The binder covers a patch on ubiquitin-conjugating enzyme E2 6 made up of the N-terminal helix and the loops beside it. The helix presents lysines and arginines interspersed with small hydrophobic residues, while the loops contribute prolines and a phenylalanine.

The target sequence is: MASKGAIVRLRKEYNALQKEPVPFILTKPLESNILEWHYVITGPKDTVYEGGFYWGKVVFPTDYPFAPPAIQMITPSGRFTPSTRLCLSMSDFHPETWCPGWNVGTILNGLLSFMVEETQTSGSIKTTDEQKKKFAGESLAWNKSNAKFVELFPEL

The starting design, a minibinder of 65 residues, is: DYDDLDLEELMEEFEEYFKKYAGDEKLWESLEIEALDDIDDPEIPEEFREFLARELRRYRRLRNQ

Folding the sequences together gives this model.
Amino acid sequence: MASKGAIVRLRKEYNALQKEPVPFILTKPLESNILEWHYVITGPKDTVYEGGFYWGKVVFPTDYPFAPPAIQMITPSGRFTPSTRLCLSMSDFHPETWCPGWNVGTILNGLLSFMVEETQTSGSIKTTDEQKKKFAGESLAWNKSNAKFVELFPEL
Amino acid sequence: DYDDLDLEELMEEFEEYFKKYAGDEKLWESLEIEALDDIDDPEIPEEFREFLARELRRYRRLRNQ
């Protein structure tokens, strides 16, 4: 169950995102659970991810922001193992590097920056540029085959 | 816009955070950042902001001993 402080903080972050959205990233908390946020990253131009729509989630701890969230990407991208927690400096793999001043926007910007670089971590995979471009082209159809995605992002 | 939150429970929760985190440099820094952000937010209820300001001053003194 979310702490009262986590609810206050995440509501503030939701309102901030409505005023200043993260470029290339659509983000929605679940109505049933404010600790579970879903995102869709639009692959940036001039990357192997161009044209892709990458769905994932950020699951916040009950004592957020005093502990980092779990981060995963659901859509196959060739960059990350699908639906597997990612070992990032802002994720629950690294509480020692978690910065409490970070927020959902910072986390998602960091994820996108990490995605477009070639750095490896637990949860990443090595694939060719051709494989990544193929996943990008297939991504939206792959997402839409999942009823949960259609429910969360009907505008896509 | 925090009508669905019990302010008494919120303050009790943060009182425990202040007690628990005062001795941990990283968690204290986290709590201090969070408290200051809320203190400066006019949408946060005044009673909670005043509570945070008092607890922050109290524990800053205790930690400097």

All structures and binding changes here come from a model's assessment of each variant's interface, and none is measured.

In the starting design, the binder's N-terminal loop and the early part of its first helix lie against the target's helix, around Lys4, Ile7, Val8 and Arg11. Binder Tyr17 and Tyr21 in the first helix join Ser30, Leu31 and Glu34 in the second around target Phe66. Further along, binder Asp37, Asp38 and Asp41 form salt bridges with target Lys12. Each variant is built from the best design so far, called the baseline, and compared with it.

The Y21W variant is built from the starting design and is predicted to be the weaker binder. Binder Tyr21 rests against target Phe66, and with tryptophan there the model cannot settle on a bound arrangement. The larger double ring may fit poorly at this spot, although there are no reliable new contacts to confirm it.

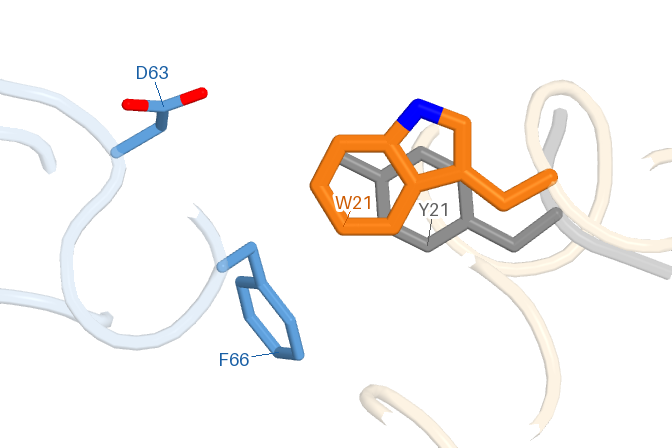
Y21W is shown near target Asp63 and Phe66, with the old side chain gray, the new one orange and target residues blue. Throughout, dashed lines are the polar contacts of just the one model drawn; a bond that most other predictions lack is treated as absent in the text.

The D4W+L5W variant is assessed against the same baseline, and its computed binding is worse. In the binder's N-terminal loop, Asp4 pairs with the charge of target Arg11 and Leu5 touches target Ile7. The variant has no dependable placement. Losing the salt bridge or adding two bulky rings could each be responsible, and a double replacement cannot separate them.

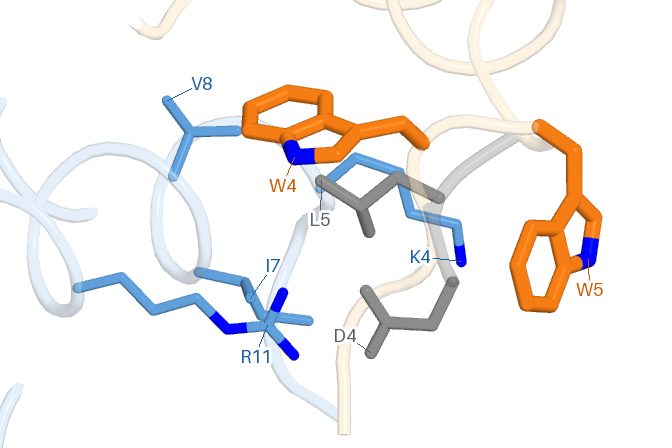
D4W+L5W is laid onto the earlier design's pose, beside target Lys4, Ile7, Val8 and Arg11.

E13L makes predicted binding weaker. Glu13, in the binder's first helix, lies against target Ser3 and Lys4 and hydrogen bonds to the backbone of target Lys4 and Gly5. A carboxylate suits the start of a helix, where backbone NH groups lack partners. Leucine cannot accept these bonds, which may be why the binder's position becomes uncertain.

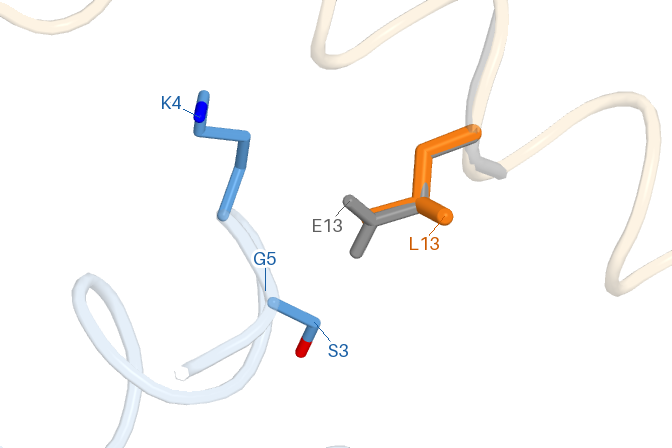
E13L is laid onto the earlier design's pose, beside target Ser3, Lys4 and Gly5.

The Y21F+S30D variant's affinity is estimated to be far higher than that of the baseline. Binder Phe21 keeps the contact with target Phe66 that tyrosine made. In the second helix, Ser30 touched both target Phe66 and Pro100, whereas Asp30 touches only Pro100. Elsewhere, binder Leu5 gains a contact with target Val8 and binder Ile33 with target Pro100, while binder Lys26 loses its hydrogen bond to the backbone of target Glu96.

Removing a hydroxyl may suit the nonpolar surroundings of Phe66, and an added negative charge may complement a generally basic site. Neither replacement is tested alone, so the credit belongs to the pair. Both are carried forward in the new baseline.

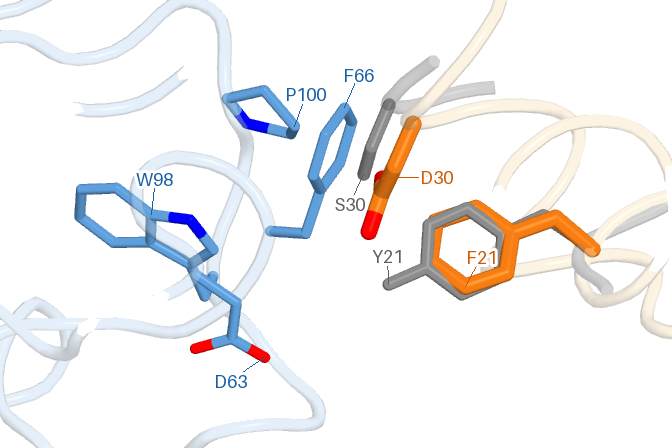
Y21F+S30D is shown with target Asp63, Phe66, Trp98 and Pro100.

Built from this new baseline, the E34W variant is predicted to be a much weaker binder. Glu34, in the binder's second helix, forms a salt bridge with target Arg9 while lying against target Pro65 and Phe66. Tryptophan keeps those two contacts and reaches target Gly5, but cannot pair with the arginine. Although binder Glu13 gains a hydrogen bond to target Ser3, binder Phe14 and Ile33 come away from target Phe66 and Pro100, respectively. The likely cost is a lost charge pair together with disturbed packing nearby.

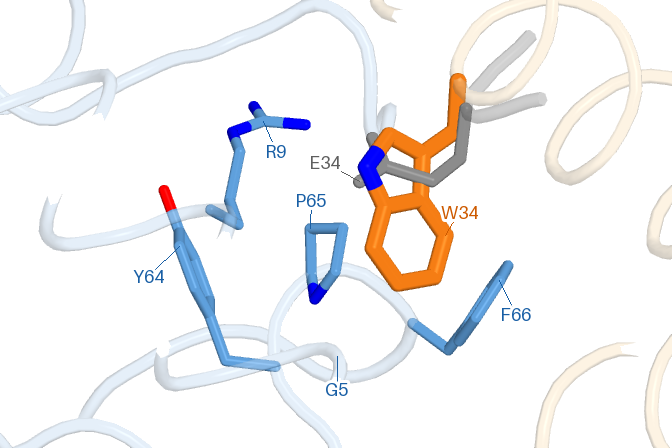
E34W is shown with target Gly5, Arg9, Pro65 and Phe66.

When the L31A variant is compared with the baseline, its modelled binding is far worse. Leu31, in the binder's second helix, presses against target Phe66, and the alanine variant yields no trustworthy complex. A methyl group probably falls short of the ring, leaving a gap in the hydrophobic cluster around it.

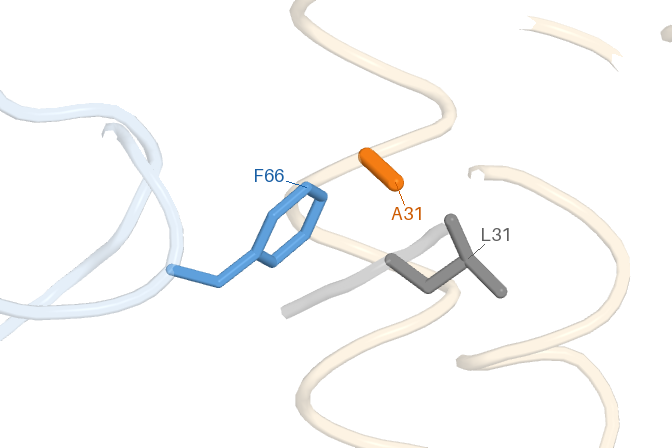
L31A is shown with target Phe66.

Y2W is expected to make binding weaker. In the binder's N-terminal loop, Tyr2 lies against target Val8 and Arg11, and tryptophan retains only Val8. Binder Leu5 also loses target Val8, and binder Phe14 loses target Gly5. The larger ring appears to shift its neighbours, so a bigger side chain need not mean more contact.

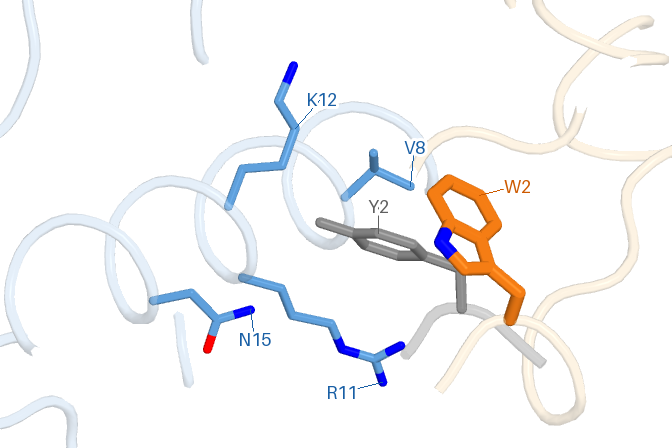
Y2W is shown with target Val8, Arg11, Lys12 and Asn15.

The Y17R variant's affinity is estimated to be far lower than the baseline's. Tyr17, in the binder's first helix, sets its ring against target Phe66, and with arginine the model finds no convincing placement. The replacement removes the phenol group and brings a positive charge toward an already basic surface, either of which could contribute.

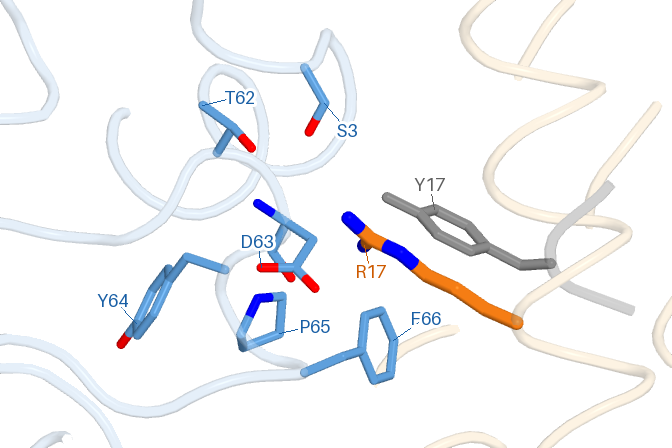
Y17R is shown with target Ser3, Asp63, Pro65 and Phe66.

The L5I variant, built from the baseline, is predicted to be the stronger binder. In the baseline, binder Leu5 touches target Val8, while isoleucine reaches both Ile7 and Val8. Binder Glu13 also gains a hydrogen bond to target Ser3, and binder Phe14 loses its contact with target Gly5. Leucine and isoleucine are the same size, so the benefit plausibly comes from shape, with branching nearer the backbone fitting this loop to the target's helix. L5I joins the baseline.

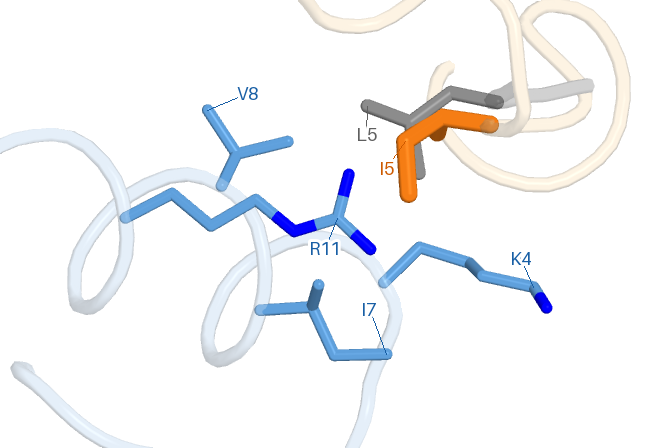
L5I is shown with target Lys4, Ile7, Val8 and Arg11.

The D41W variant is set against the updated baseline, and its computed binding is far worse. Asp41, in the loop after the binder's second helix, lies against target Lys12 and forms a salt bridge with it. The variant cannot be placed reliably. A small acid seems to suit this position beside the lysine much better than a large neutral ring.

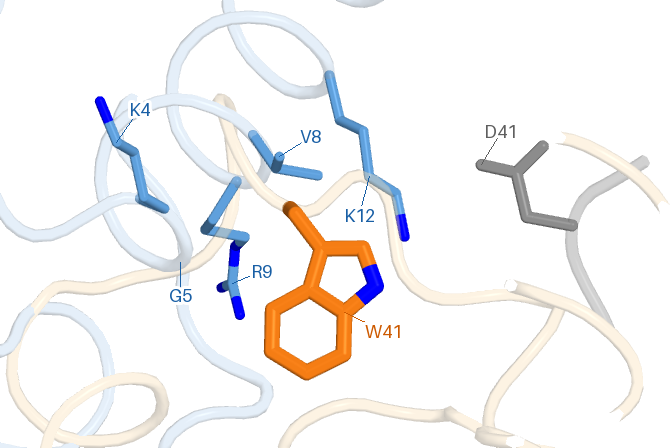
D41W is laid onto the earlier design's pose, near target Val8, Arg9 and Lys12.

I5F+Y17R makes predicted binding much weaker. The replacements alter binder Ile5, which covers target Ile7 and Val8, and binder Tyr17, which meets target Phe66, and no well-defined complex results. Since Y17R was already very costly alone, this variant says little about phenylalanine at position 5.

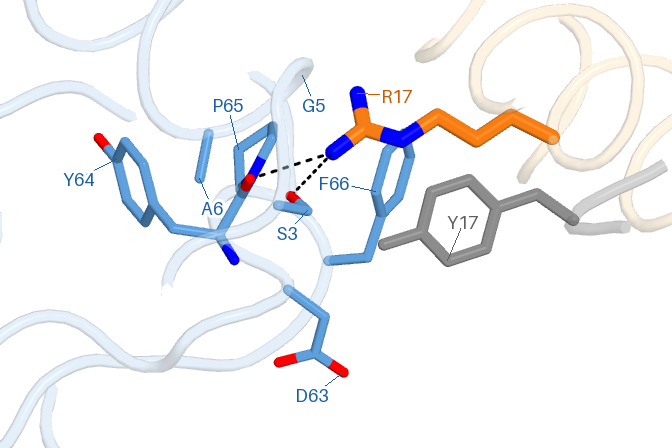
Y17R, from the I5F+Y17R variant, is shown with target Ser3, Asp63, Pro65 and Phe66.

The Y17F variant's affinity is estimated to be far below the baseline's. Phenylalanine keeps the ring with which binder Tyr17 meets target Phe66 and lacks only the hydroxyl, yet the bound arrangement becomes uncertain. Taken with Y17R, this suggests that the complete tyrosine side chain matters. The contacts do not explain why, as they show no hydrogen bond from that hydroxyl to the target. Notice that the same replacement at position 21 was part of a favorable pair, so tyrosines touching the same target residue need separate tests.

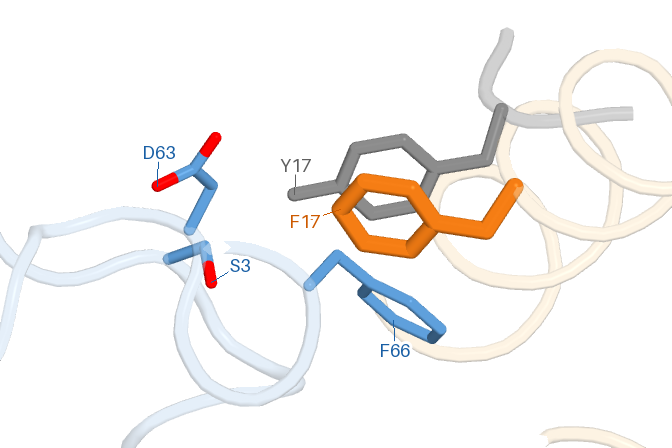
Y17F is shown with target Ser3, Asp63 and Phe66.

Made from the same baseline, the Y17F+I33T variant is predicted to be a much weaker binder. Alongside the change at binder Tyr17, it puts a smaller, polar residue in place of Ile33, which leans on target Pro100 from the second helix. The model again gives no reliable arrangement. Y17F alone is enough for a large loss, so the effect of threonine remains unresolved.

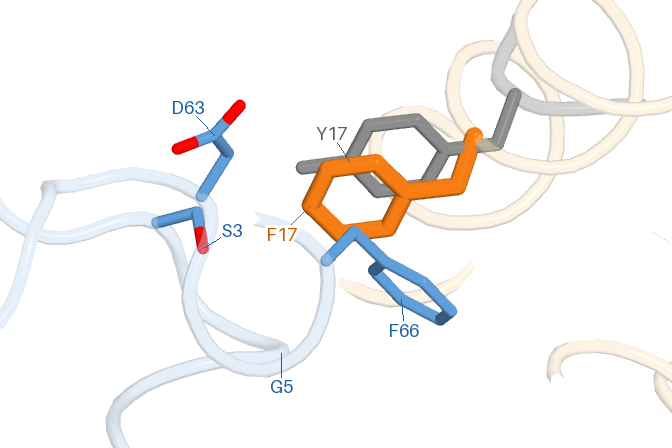
Y17F, from the Y17F+I33T variant, is shown with target Ser3, Gly5, Asp63 and Phe66.

The I33V variant is compared with the baseline, and its modelled binding is worse. Binder Ile33 reaches target Pro100, but valine, one carbon shorter, only grazes target Gly101. The hydrogen bond from binder Glu13 to target Ser3 also disappears. Both side chains are hydrophobic and branched, so reach is probably what distinguishes them.

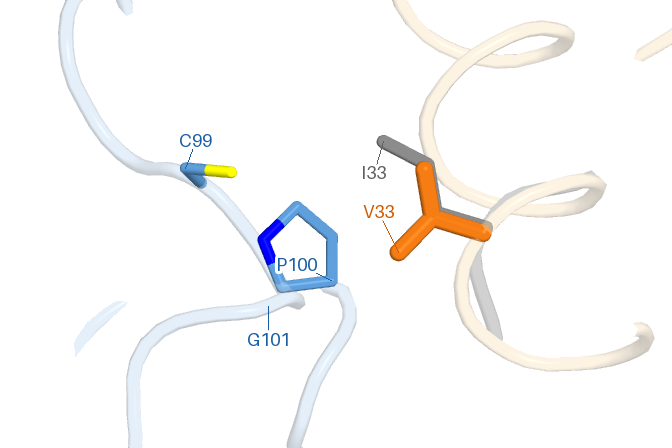
I33V is shown with target Cys99, Pro100 and Gly101.

Y2F+E34L makes computed binding weaker. Binder Phe2 preserves the tyrosine's contacts with target Val8 and Arg11. Binder Leu34 keeps target Pro65 and Phe66 and adds Pro100, but gives up the salt bridge to target Arg9. That arginine pairs with binder Asp37 instead, and binder Glu9 loses its packing against target Lys4. The loss of Glu34's charge is a reasonable suspect, consistent with E34W, although Y2F may also contribute.

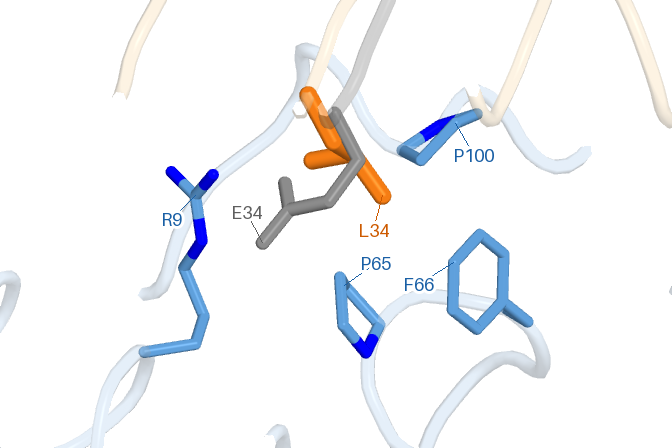
E34L, from the Y2F+E34L variant, is shown with target Arg9, Pro65, Phe66 and Pro100.

The D38N variant's affinity is estimated to be higher than that of the baseline. Asp38, in the binder's second helix, forms a salt bridge with target Lys12, whereas asparagine only brushes target Val8 and Lys12. Meanwhile, binder Asp37 gains a backbone hydrogen bond to that lysine. With binder Asp37 and Asp41 already pairing with Lys12, another acid may be redundant, and neutralizing it may ease repulsion within the cluster. D38N is kept.

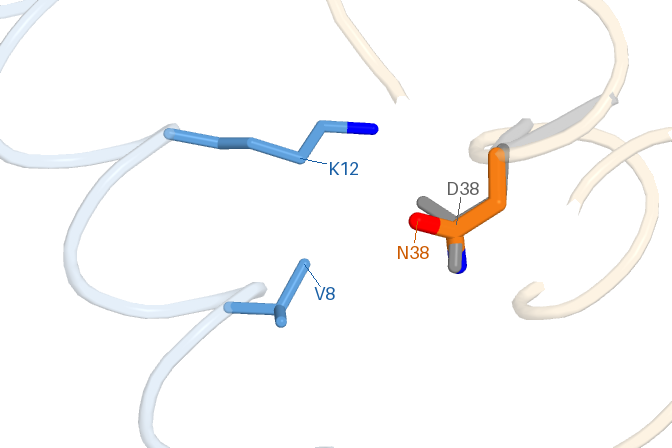
D38N is shown with target Val8 and Lys12.

The best design overall is L5I+Y21F+S30D+D38N. It is predicted to bind far better than the starting design, and its interface is modelled with confidence.

Its sequence is: DYDDIDLEELMEEFEEYFKKFAGDEKLWEDLEIEALDNIDDPEIPEEFREFLARELRRYRRLRNQ

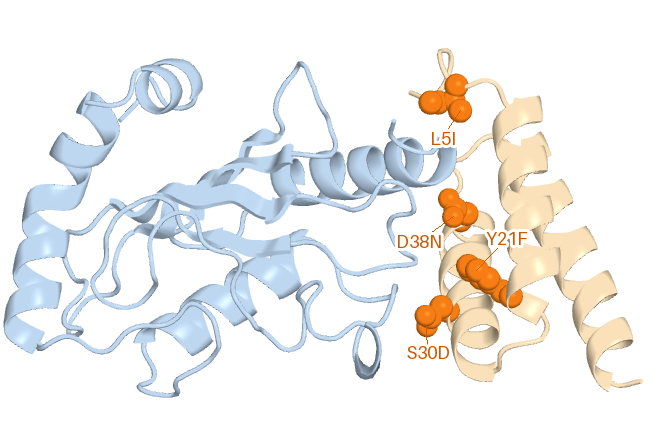
The whole final complex is shown with the target pale blue, the binder pale orange and the side chains of L5I+Y21F+S30D+D38N as orange spheres.

Against this target, the predictions favor a closely fitted hydrophobic cluster around target Phe66, supplied by binder Phe14, Tyr17, Phe21 and Leu31. Position 17 does best with tyrosine, hydroxyl included, and position 31 with the bulk of leucine. Binder Phe21 and Asp30 are supported as a pair. Isoleucine is preferred at binder position 5, against target Ile7 and Val8, and at position 33, against target Pro100, while binder Tyr2 covers target Val8 and Arg11.

Around this packing, the predictions favor acids with specific partners: binder Glu13 at the start of the target's helix, Glu34 at target Arg9, Asp41 at target Lys12 and, less certainly, Asp4 at target Arg11. Binder Asp37 also pairs with Lys12, while neighbouring position 38 does better as neutral asparagine. The predictions argue against removing the acids at 13, 34 and 41, shortening the side chains at 31 and 33, and introducing tryptophan, which lowers the expected affinity in every variant that adds it.